Reading the interface of a ClpS minibinder

The starting design is a 93-residue helical minibinder that sits against two helices and a nearby loop of bacterial ClpS, the ATP-dependent Clp protease adapter protein. All structures and binding changes here come from computer prediction, with nothing measured in the lab.

Target sequence: METIDNAATARLSDPRPRATGDDAERGPGRDEGVAIAPAKPKLKRPPLYRVILLNDDYTPMEFVVEVLERFFSMNRDKATQVMLAVHTQGKGVCGIYPRDIAETKAAQVNQCAKEHQHPLLCEVEPAQDDEE

Starting binder: DDDDSDSEEILDRFLRFLSLFQKYERKALKGELTREEFEEFLEIFSSKKFKKLMRNVERLFEKNEDFNPEQFKAFKRWLKKKFRNIIRKFRRQ

Co-folded model of the target and the binder:
Amino acid sequence: METIDNAATARLSDPRPRATGDDAERGPGRDEGVAIAPAKPKLKRPPLYRVILLNDDYTPMEFVVEVLERFFSMNRDKATQVMLAVHTQGKGVCGIYPRDIAETKAAQVNQCAKEHQHPLLCEVEPAQDDEE
Amino acid sequence: DDDDSDSEEILDRFLRFLSLFQKYERKALKGELTREEFEEFLEIFSSKKFKKLMRNVERLFEKNEDFNPEQFKAFKRWLKKKFRNIIRKFRRQ
């Protein structure tokens, strides 16, 4: 079962670099196919991250809607639906981005909430197919 | 084709009702809800006007390609749970 994902019939035929983050430590030395595309059955893409808002009982619902419109370019309808998901499910997905962008957006939201003295928290988590 | 000129007004009204709901909830949790405020809360959130607003909001969301009807159903259940909790807290106040 697990051996199948290691048996890369891919023509790369490299040892896997084990790098799970964005910075493969020292896989390469040689650029060819090792540092860029570690051998798994599925092609590796740059990892994507979800930006999520966490529910709390104190941040005004209107502020959450405004944050979603401003930092995630949602129209009012979509922003309201995401805000409702935050309240009913405990969290809501604001968007999916490369890591640097996701972290920047989360930081912007958290700073905005802090400036308005709201406990709203915005976090980043790996997109689902990564499983870590 | 629809009367989308009204959609922002419907959403604004919805958010005002939710903000008001949260205000009553906070008072109930602090034990500060007066009987007059509690009766007002019951009248507003059991009204036909609020039920119509909820239907209108749902119809607005259904026009979006990303609409998840299970999410709106979950929101309605969540709101009912909150409504019952406010009643319970007031009775213990």
């Amino acid at each position: 079962m697990e051996t199948i994902d290691n048996a890369a019939t891919a023509r790369l035929s490299d040892p896997r670099p084990r790098a799970t983050g964005d910075d493969a430590e020292r896989g390469p030395g040689r650029d060819e196919g090792v540092a860029i595309a570690p051998a798994k059955p599925k092609l590796k893409r740059p990892p994507l991250y979800r930006v999520i808002l966490l529910n709390d009982d104190y941040t005004p619902m209107e502020f959450v809607v405004e944050v979603l419109e401003r930092f995630f370019s949602m129209n009012r309808d979509k922003a309201t639906q995401v805000m409702l998901a935050v309240h009913t499910q405990g969290k809501g997905v604001c968007g999916i981005y490369p890591r640097d962008i996701a972290e920047t957006k989360a930081a912007q939201v958290n700073q905005c909430a802090k400036e308005h003295q709201h406990p709203l928290l915005c976090e980043v988590e790996p997109a689902q197919d990564d499983e870590e | 084709d629809d009367d989308d000129s009204d959609s922002e007004e419907i959403l604004d009204r919805f958010l005002r009702f939710l903000s008001l709901f949260q205000k009553y909830e906070r008072k109930a949790l602090k034990g500060e809800l007066t009987r007059e405020e509690f009766e007002e809360f019951l009248e507003i959130f059991s009204s036909k006007k609020f039920k119509k607003l909820m239907r209108n909001v749902e119809r607005l969301f259904e026009k979006n390609e990303d609409f998840n009807p299970e999410q709106f159903k979950a929101f309605k259940r969540w709101l009912k749970k909150k409504f019952r909790n406010i009643i319970r807290k007031f009775r213990r106040q």

Residues below belong to the binder unless marked as the target's. In helix 1, Leu11, Phe14, Leu15 and Leu18 cover a surface that includes target Met61, Val65, Thr80 and Leu84, while Asp12 forms a salt bridge with target Arg76. Phe61 in helix 3 lies over target Asp77 and Gln81, and the following loop adds polar contacts. Helix 4 brings Gln71, Phe72, Phe75 and Trp78 to the stretch from target Gln81 to Thr88. Each variant is compared with the parent sequence, meaning the best design so far.

The first variant combines Phe14Leu, Arg59Lys and Trp78Lys, and is predicted to bind about as tightly as the parent sequence. Leu14 only grazes target Thr80, and position 59 has no lasting contact either way. Lys78 keeps the hydrogen bond to the backbone of target His87 but gives up the tryptophan's packing. The pose shifts, and new contacts from Leu11 and Arg26 may compensate. The parent sequence stays.

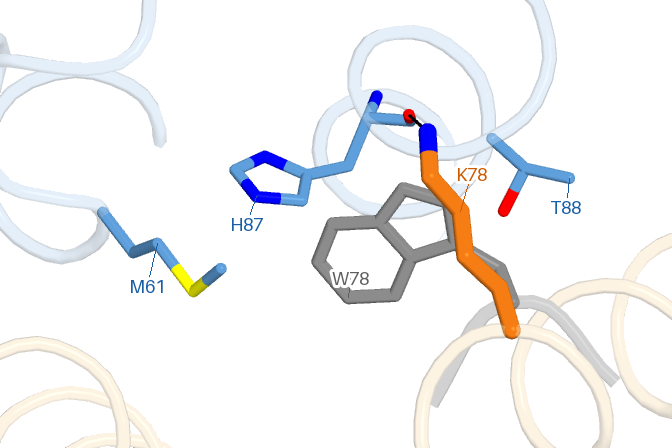
Trp78Lys near target Met61, His87 and Thr88, with the old side chain gray, the new one orange and target residues blue. Throughout, dashed lines are the polar contacts of just the one model drawn; the discussion ignores those that don't recur across predictions.

For Asn68Gly with Phe72Ile, the prediction is a setback. Ile72 does not reach target Leu84 as the ring did, and Gly68 loses a faint touch on target Gln81. Gln71 also lets go of the target. A glycine may loosen this loop, though the two effects cannot be separated. Neither swap is kept.

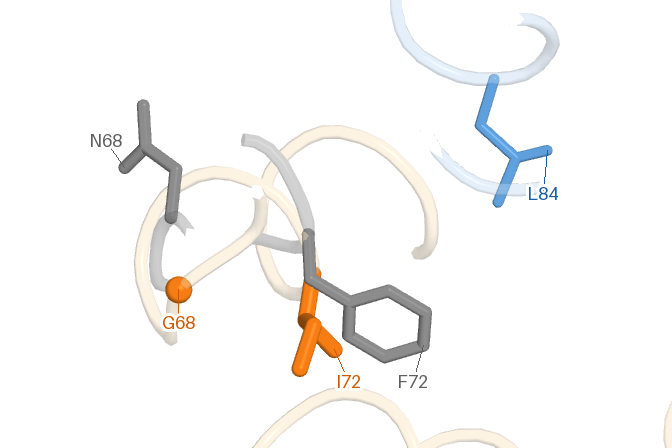
Phe72Ile and Asn68Gly, shown with target Leu84.

What Asp12Ser and Phe75Ile produce is weaker predicted binding. Ser12 trades the salt bridge with target Arg76 for a hydrogen bond. Ile75 still meets target Leu84 but no longer Thr88, and neighboring Gln71 and Phe72 lose packing too, suggesting that helix 4 sits less snugly. Both swaps are dropped.

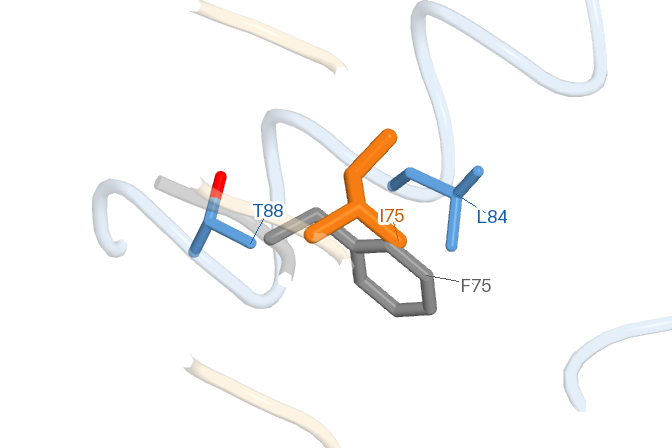
Phe75Ile beside target Leu84 and Thr88.

When it comes to Arg16Tyr, Gln22Ser and Phe75Tyr, modelled binding gets much worse. Tyr16 loses a marginal contact with target Glu62, and the short Ser22 scarcely reaches target Met61. Tyr75 keeps the old ring's partners, although Gln71 disengages. Its added hydroxyl may be awkward on a nonpolar patch, but no single culprit is established, and the variant is discarded.

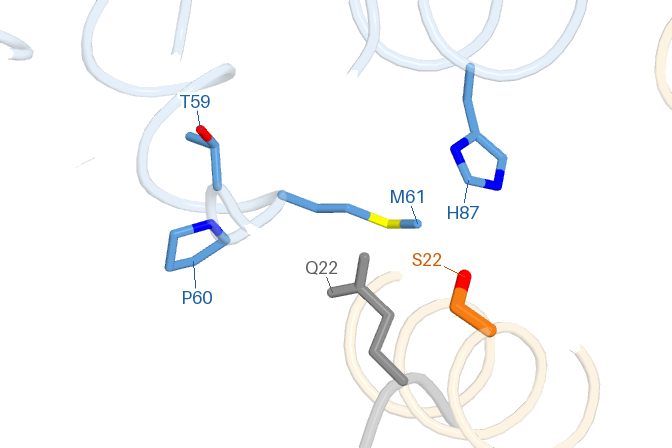
Gln22Ser with target Thr59, Pro60, Met61 and His87.

The binder with Leu15Ala and Ala74Met is a far weaker predicted hit than the parent sequence. Ala15 loses the leucine's contact with target Val65, plausibly leaving a hollow in the interface. Met74 reaches target Gln89, but the pair still fails to carry forward.

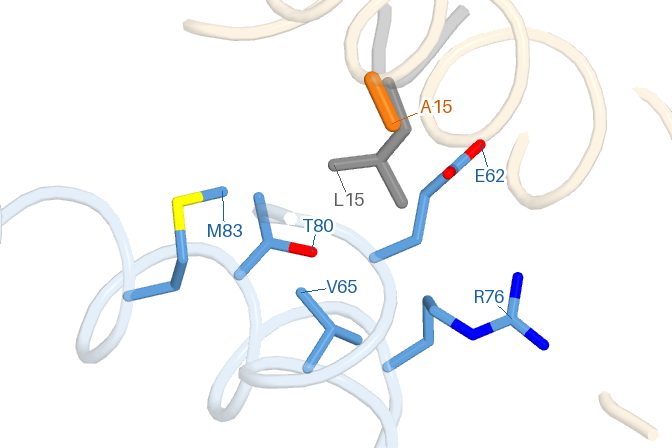
Leu15Ala among target Glu62, Val65, Arg76, Thr80 and Met83.

Try Leu29Lys with Gln71Leu, and binding rises, per the model. Position 29 previously had no stable contact, and its lysine now forms a salt bridge with Asp57 in the target's loop. Leu71 gives up a hydrogen bond to the backbone of target Gln81 and lies against that residue and Ala85. Either the charge pair or the nonpolar fit could account for the gain. This becomes the parent sequence.

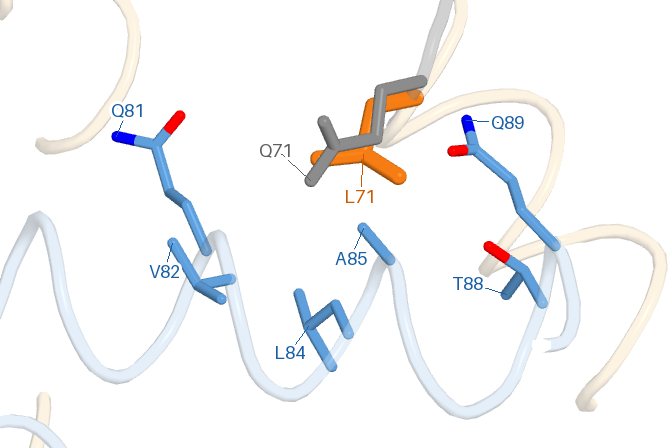
Gln71Leu along the target helix bearing Gln81, Leu84, Ala85 and Thr88.

Taken together, Leu11Trp, Phe61Asn and Leu71Ala are expected to bind much less tightly than the new parent sequence. Trp11 spreads further, reaching target Gln81. However, Asn61 replaces the ring's broad coverage of target Asp77, Thr80, Gln81 and Leu84 with a hydrogen bond to Gln81, and Ala71 loses contact altogether. The lost nonpolar surface probably outweighs anything the tryptophan adds, and none is kept.

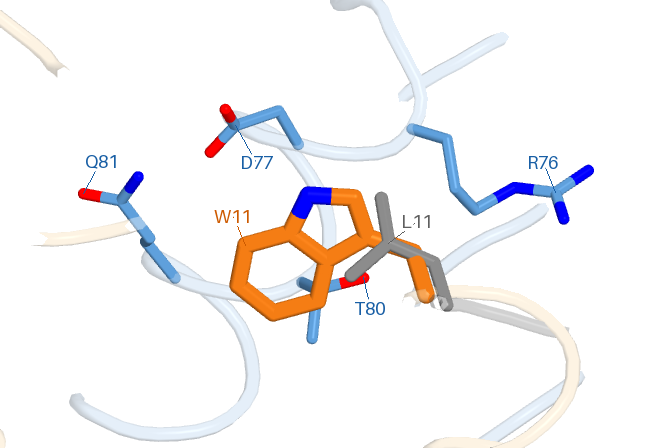
Leu11Trp against target Arg76, Asp77, Thr80 and Gln81.

Leu15Ala, Leu60Tyr and Phe75Leu add up to a predicted setback. Ala15 again leaves target Val65, this time settling by Met61 and Glu62. Tyr60 gains a hydrogen bond and packing with target Asp77, and Leu75 retains target Leu84 and Thr88. Contacts reshuffle elsewhere, but the repeated loss at position 15 suggests that it needs bulk. The parent sequence stands.

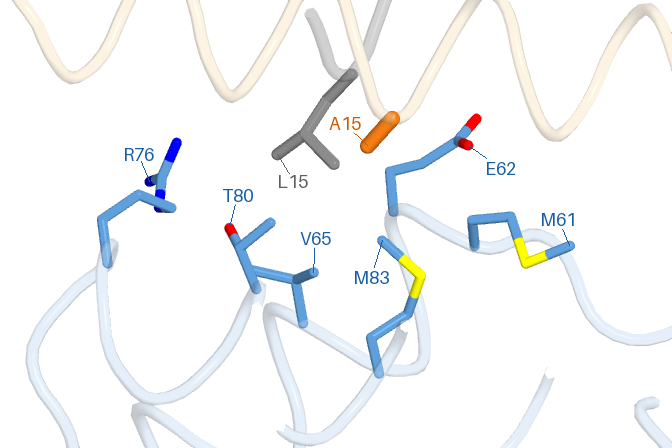
Leu15Ala with nearby target residues including Met61, Glu62 and Val65.

What comes of Glu8Asp, Phe67Leu and Trp78Lys is tighter computed binding. Where Phe67 only brushed target Gln81, Leu67 nestles against both it and Asp77, and the backbone at Asp66 and Asn68 now hydrogen-bonds to that glutamine. A better-seated loop is the likeliest explanation. Lys78 trades packing for a hydrogen bond to the backbone of target His87, while Phe75 picks up target Met61. Asp8 lands near target Asp77, a like-charge pairing that is hard to see as helpful. All three enter the parent sequence.

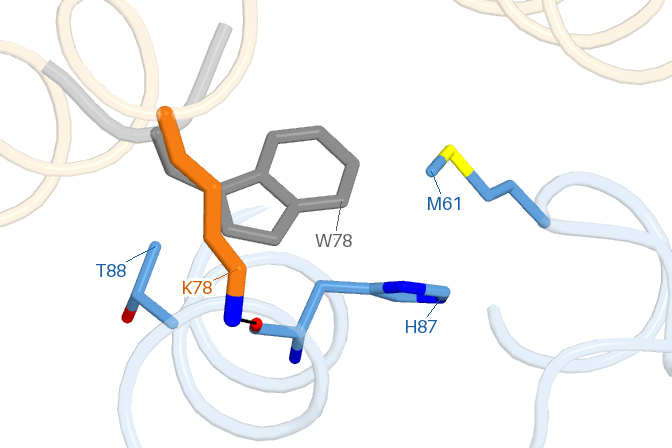
Trp78Lys beside target Met61, His87 and Thr88.

With Leu60Tyr and Leu67Val, predicted binding gets worse. Tyr60 engages target Asp77 as before, but the shorter Val67 loses that residue and keeps only Gln81. The loop's backbone hydrogen bonds to target Gln81 also disappear, which fits the idea that leucine seats the loop. Both swaps are left behind.

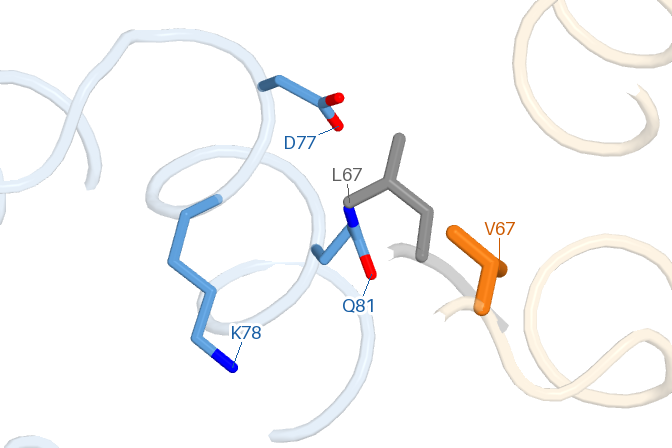
Leu67Val near target Asp77, Lys78 and Gln81.

The binder carrying Asp12Phe and Asn64Lys is a comparable hit in the model. Phe12 forfeits the salt bridge to target Arg76 and makes only glancing contacts, while Lys64 turns a hydrogen bond with target Asp77 into a salt bridge. The changes may cancel, or both may matter little. The parent sequence is unchanged.

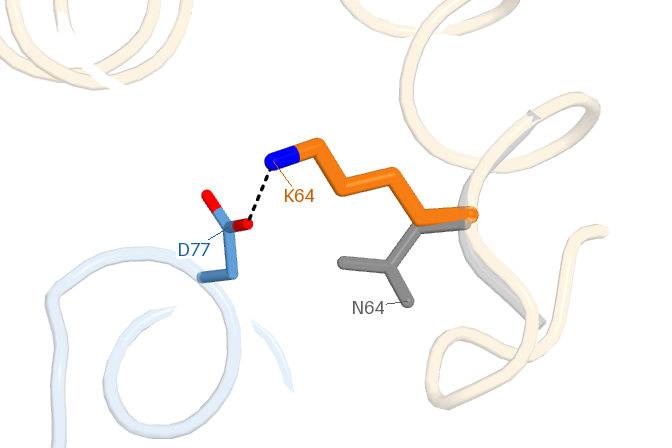
Asn64Lys with target Asp77, the old binder laid onto the new pose.

Put in Asn64Arg, Asn68Phe and Leu71Pro, and modelled binding drops sharply. Arg64 forms a salt bridge with target Asp77, and Phe68 preserves the backbone hydrogen bond to target Gln81. But Leu71 had been spanning target Gln81, Leu84, Ala85 and Thr88, and proline retains only Gln81. Since proline can also distort a helix, it is the main suspect in this rejected set.

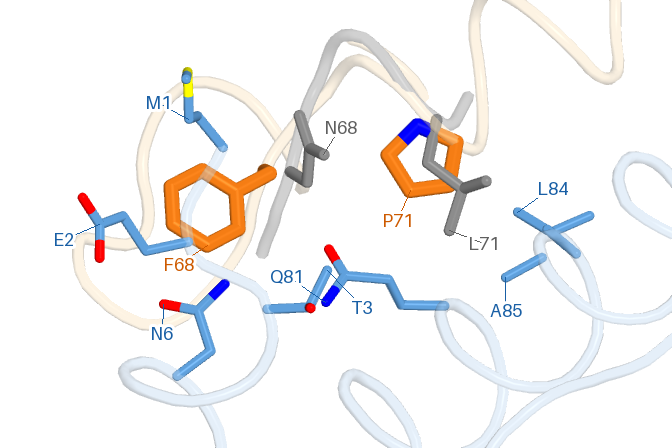
Leu71Pro and Asn68Phe with target residues including Gln81, Leu84 and Ala85, the old binder laid onto the new pose.

As a set, Ser19Leu, Leu67Phe and Leu71Phe are predicted to bind far less tightly than the parent sequence. Leu19 cannot make the serine's hydrogen bond to target Glu62. Phe67 returns to skimming target Gln81, and Phe71 moves toward target Ala85 and Gln89, away from Leu84 and Thr88. Shape seems to count for more than sheer hydrophobic bulk here. These swaps are dropped.

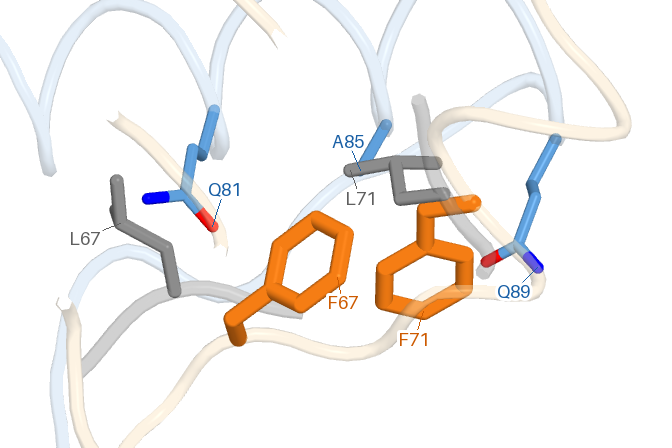
Leu71Phe and Leu67Phe near target Gln81, Ala85 and Gln89, the old binder laid onto the new pose.

The computed verdict on Phe14Ile, Arg16Gln and Phe75Trp is a setback. Ile14 loses target Thr80 and Leu84, while Gln16 stays as marginal as the arginine was. Trp75, despite its size, keeps target Leu84 but loses Met61 and Thr88. Leu71 also comes off target Leu84, so coverage of that patch thins. The parent sequence holds.

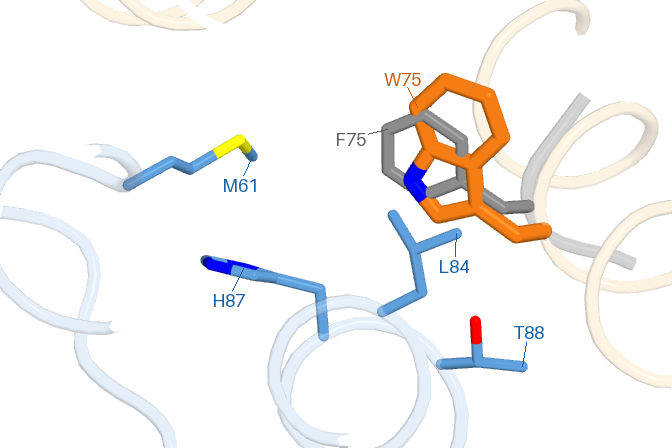
Phe75Trp among target Met61, Leu84, His87 and Thr88.

What Asp12Asn, Leu15Ile and Glu37Asp give is essentially unaltered predicted binding. Asn12 holds target Arg76 with a hydrogen bond in place of the salt bridge, and Ile15 covers target Glu62 and Val65 just as leucine did. Position 37, in helix 2, stays off the interface. The charge at position 12 looks dispensable, but nothing is adopted.

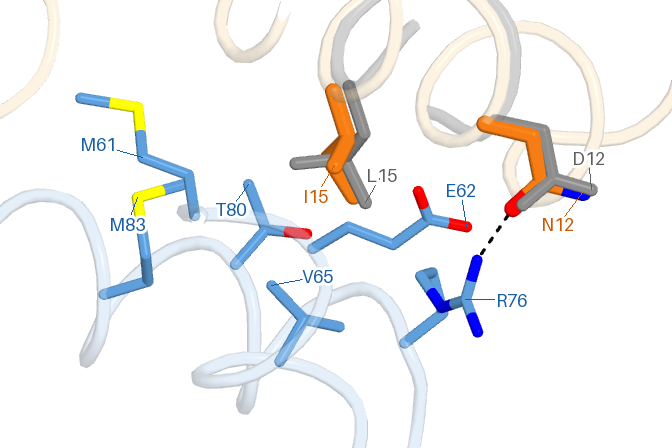
Leu15Ile and Asp12Asn with target residues including Glu62, Val65 and Arg76.

As for Asp12Thr, Leu15Ile and Ser19Thr, modelled binding gets better. Thr12 hydrogen-bonds to target Arg76, and Ile15 now reaches that arginine as well as Glu62 and Val65. Thr19 bonds to the backbone of target Glu62, where serine had engaged the side chain. Because Ile15 also appeared in the preceding neutral variant, the gain probably depends on one or both threonines, perhaps by adjusting how helix 1 sits. This is the new parent sequence.

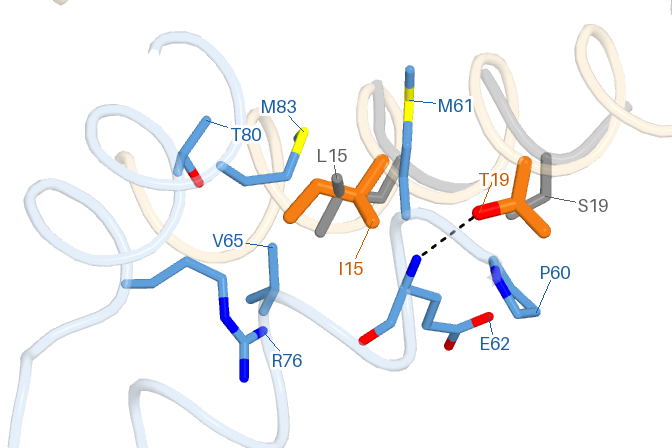
Leu15Ile and Ser19Thr facing target residues including Met61, Glu62, Val65 and Arg76.

The binder with Asp8Asn and Gln22Arg is a weaker predicted hit. Asn8 removes the like-charge pairing with target Asp77, which ought to help. Gln22, though, had been hydrogen-bonding to the backbone of target Thr59 and Met61 while resting on Pro60. The longer arginine reaches target Asp57 but loses the Met61 bond and the Pro60 contact. Glutamine appears to suit this loop better, and neither swap is kept.

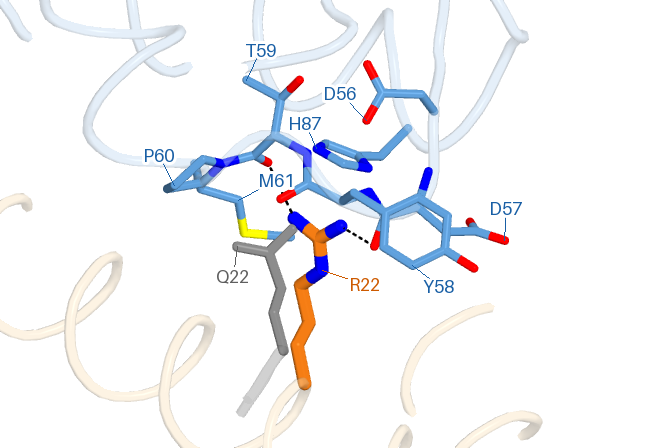
Gln22Arg along the target stretch from Asp56 to Met61, with target His87 also drawn.

Try Leu11Met, Phe14His and Leu71Gln, and binding drops, per the model. Met11 keeps the leucine's partners, but the more polar His14 loses target Thr80 and Leu84. Gln71 regains its hydrogen bond to the backbone of target Gln81 while giving up Leu84 and Thr88. Nonpolar coverage again seems the better bargain, and the parent sequence stays.

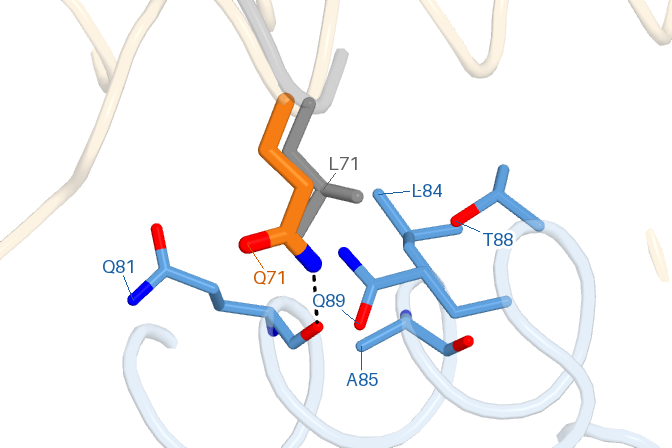
Leu71Gln with target Gln81, Leu84, Ala85, Thr88 and Gln89.

Taken as a pair, Asn68Leu and Phe72Tyr are expected to bind about as tightly as the parent sequence. Leu68 keeps the hydrogen bond to target Gln81, which comes from the binder's backbone, and adds some packing there. Tyr72, like the phenylalanine, is only just in reach of target Leu84. Both positions appear fairly tolerant in this setting, and the swaps are not adopted.

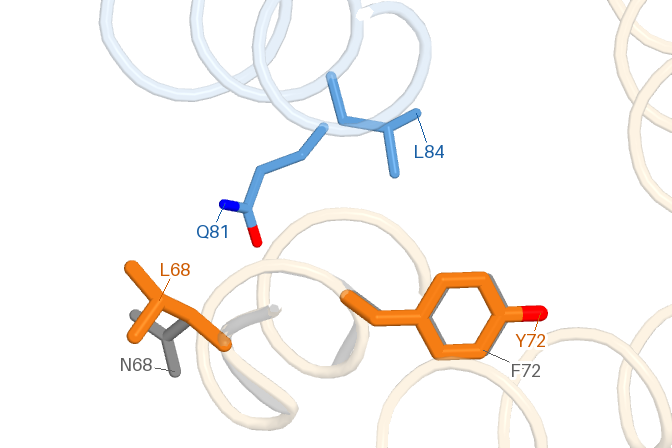
Asn68Leu and Phe72Tyr beside target Gln81 and Leu84.

The best design overall carries Glu8Asp, Asp12Thr, Leu15Ile, Ser19Thr, Leu29Lys, Phe67Leu, Gln71Leu and Trp78Lys. It is predicted to bind far better than the start, with a confidently modelled interface.

Final binder: DDDDSDSDEILTRFIRFLTLFQKYERKAKKGELTREEFEEFLEIFSSKKFKKLMRNVERLFEKNEDLNPELFKAFKRKLKKKFRNIIRKFRRQ

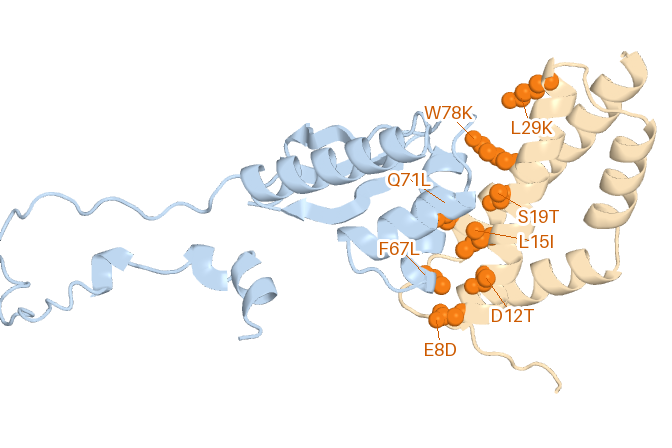
The whole final complex, with the target pale blue, the binder pale orange and side chains that differ from the start as orange spheres.

Since the swaps came in groups, the preferences of single positions remain inferences. The predictions favor well-fitted nonpolar coverage of target Met61, Val65, Thr80, Leu84 and Thr88. That means leucine or isoleucine at 15, leucine at 71 and phenylalanine at 75, supported by Leu11, Leu18, Phe61 and Phe14, although leucine at 14 passed in one neutral variant. Leucine at 67 goes with a loop whose backbone can hydrogen-bond to target Gln81.

Around that core, the predictions favor polar groups of the right reach: threonines at 12 and 19 for target Arg76 and Glu62, glutamine at 22 for the backbone of target Thr59 and Met61, and lysine at 29 for target Asp57. Tryptophan at 78 is dispensable. They disfavor shrinking 15 or 71 to alanine, putting proline or glutamine at 71, placing phenylalanine at 67 or 71, and replacing Gln22 or Phe75 with any of the alternatives tried.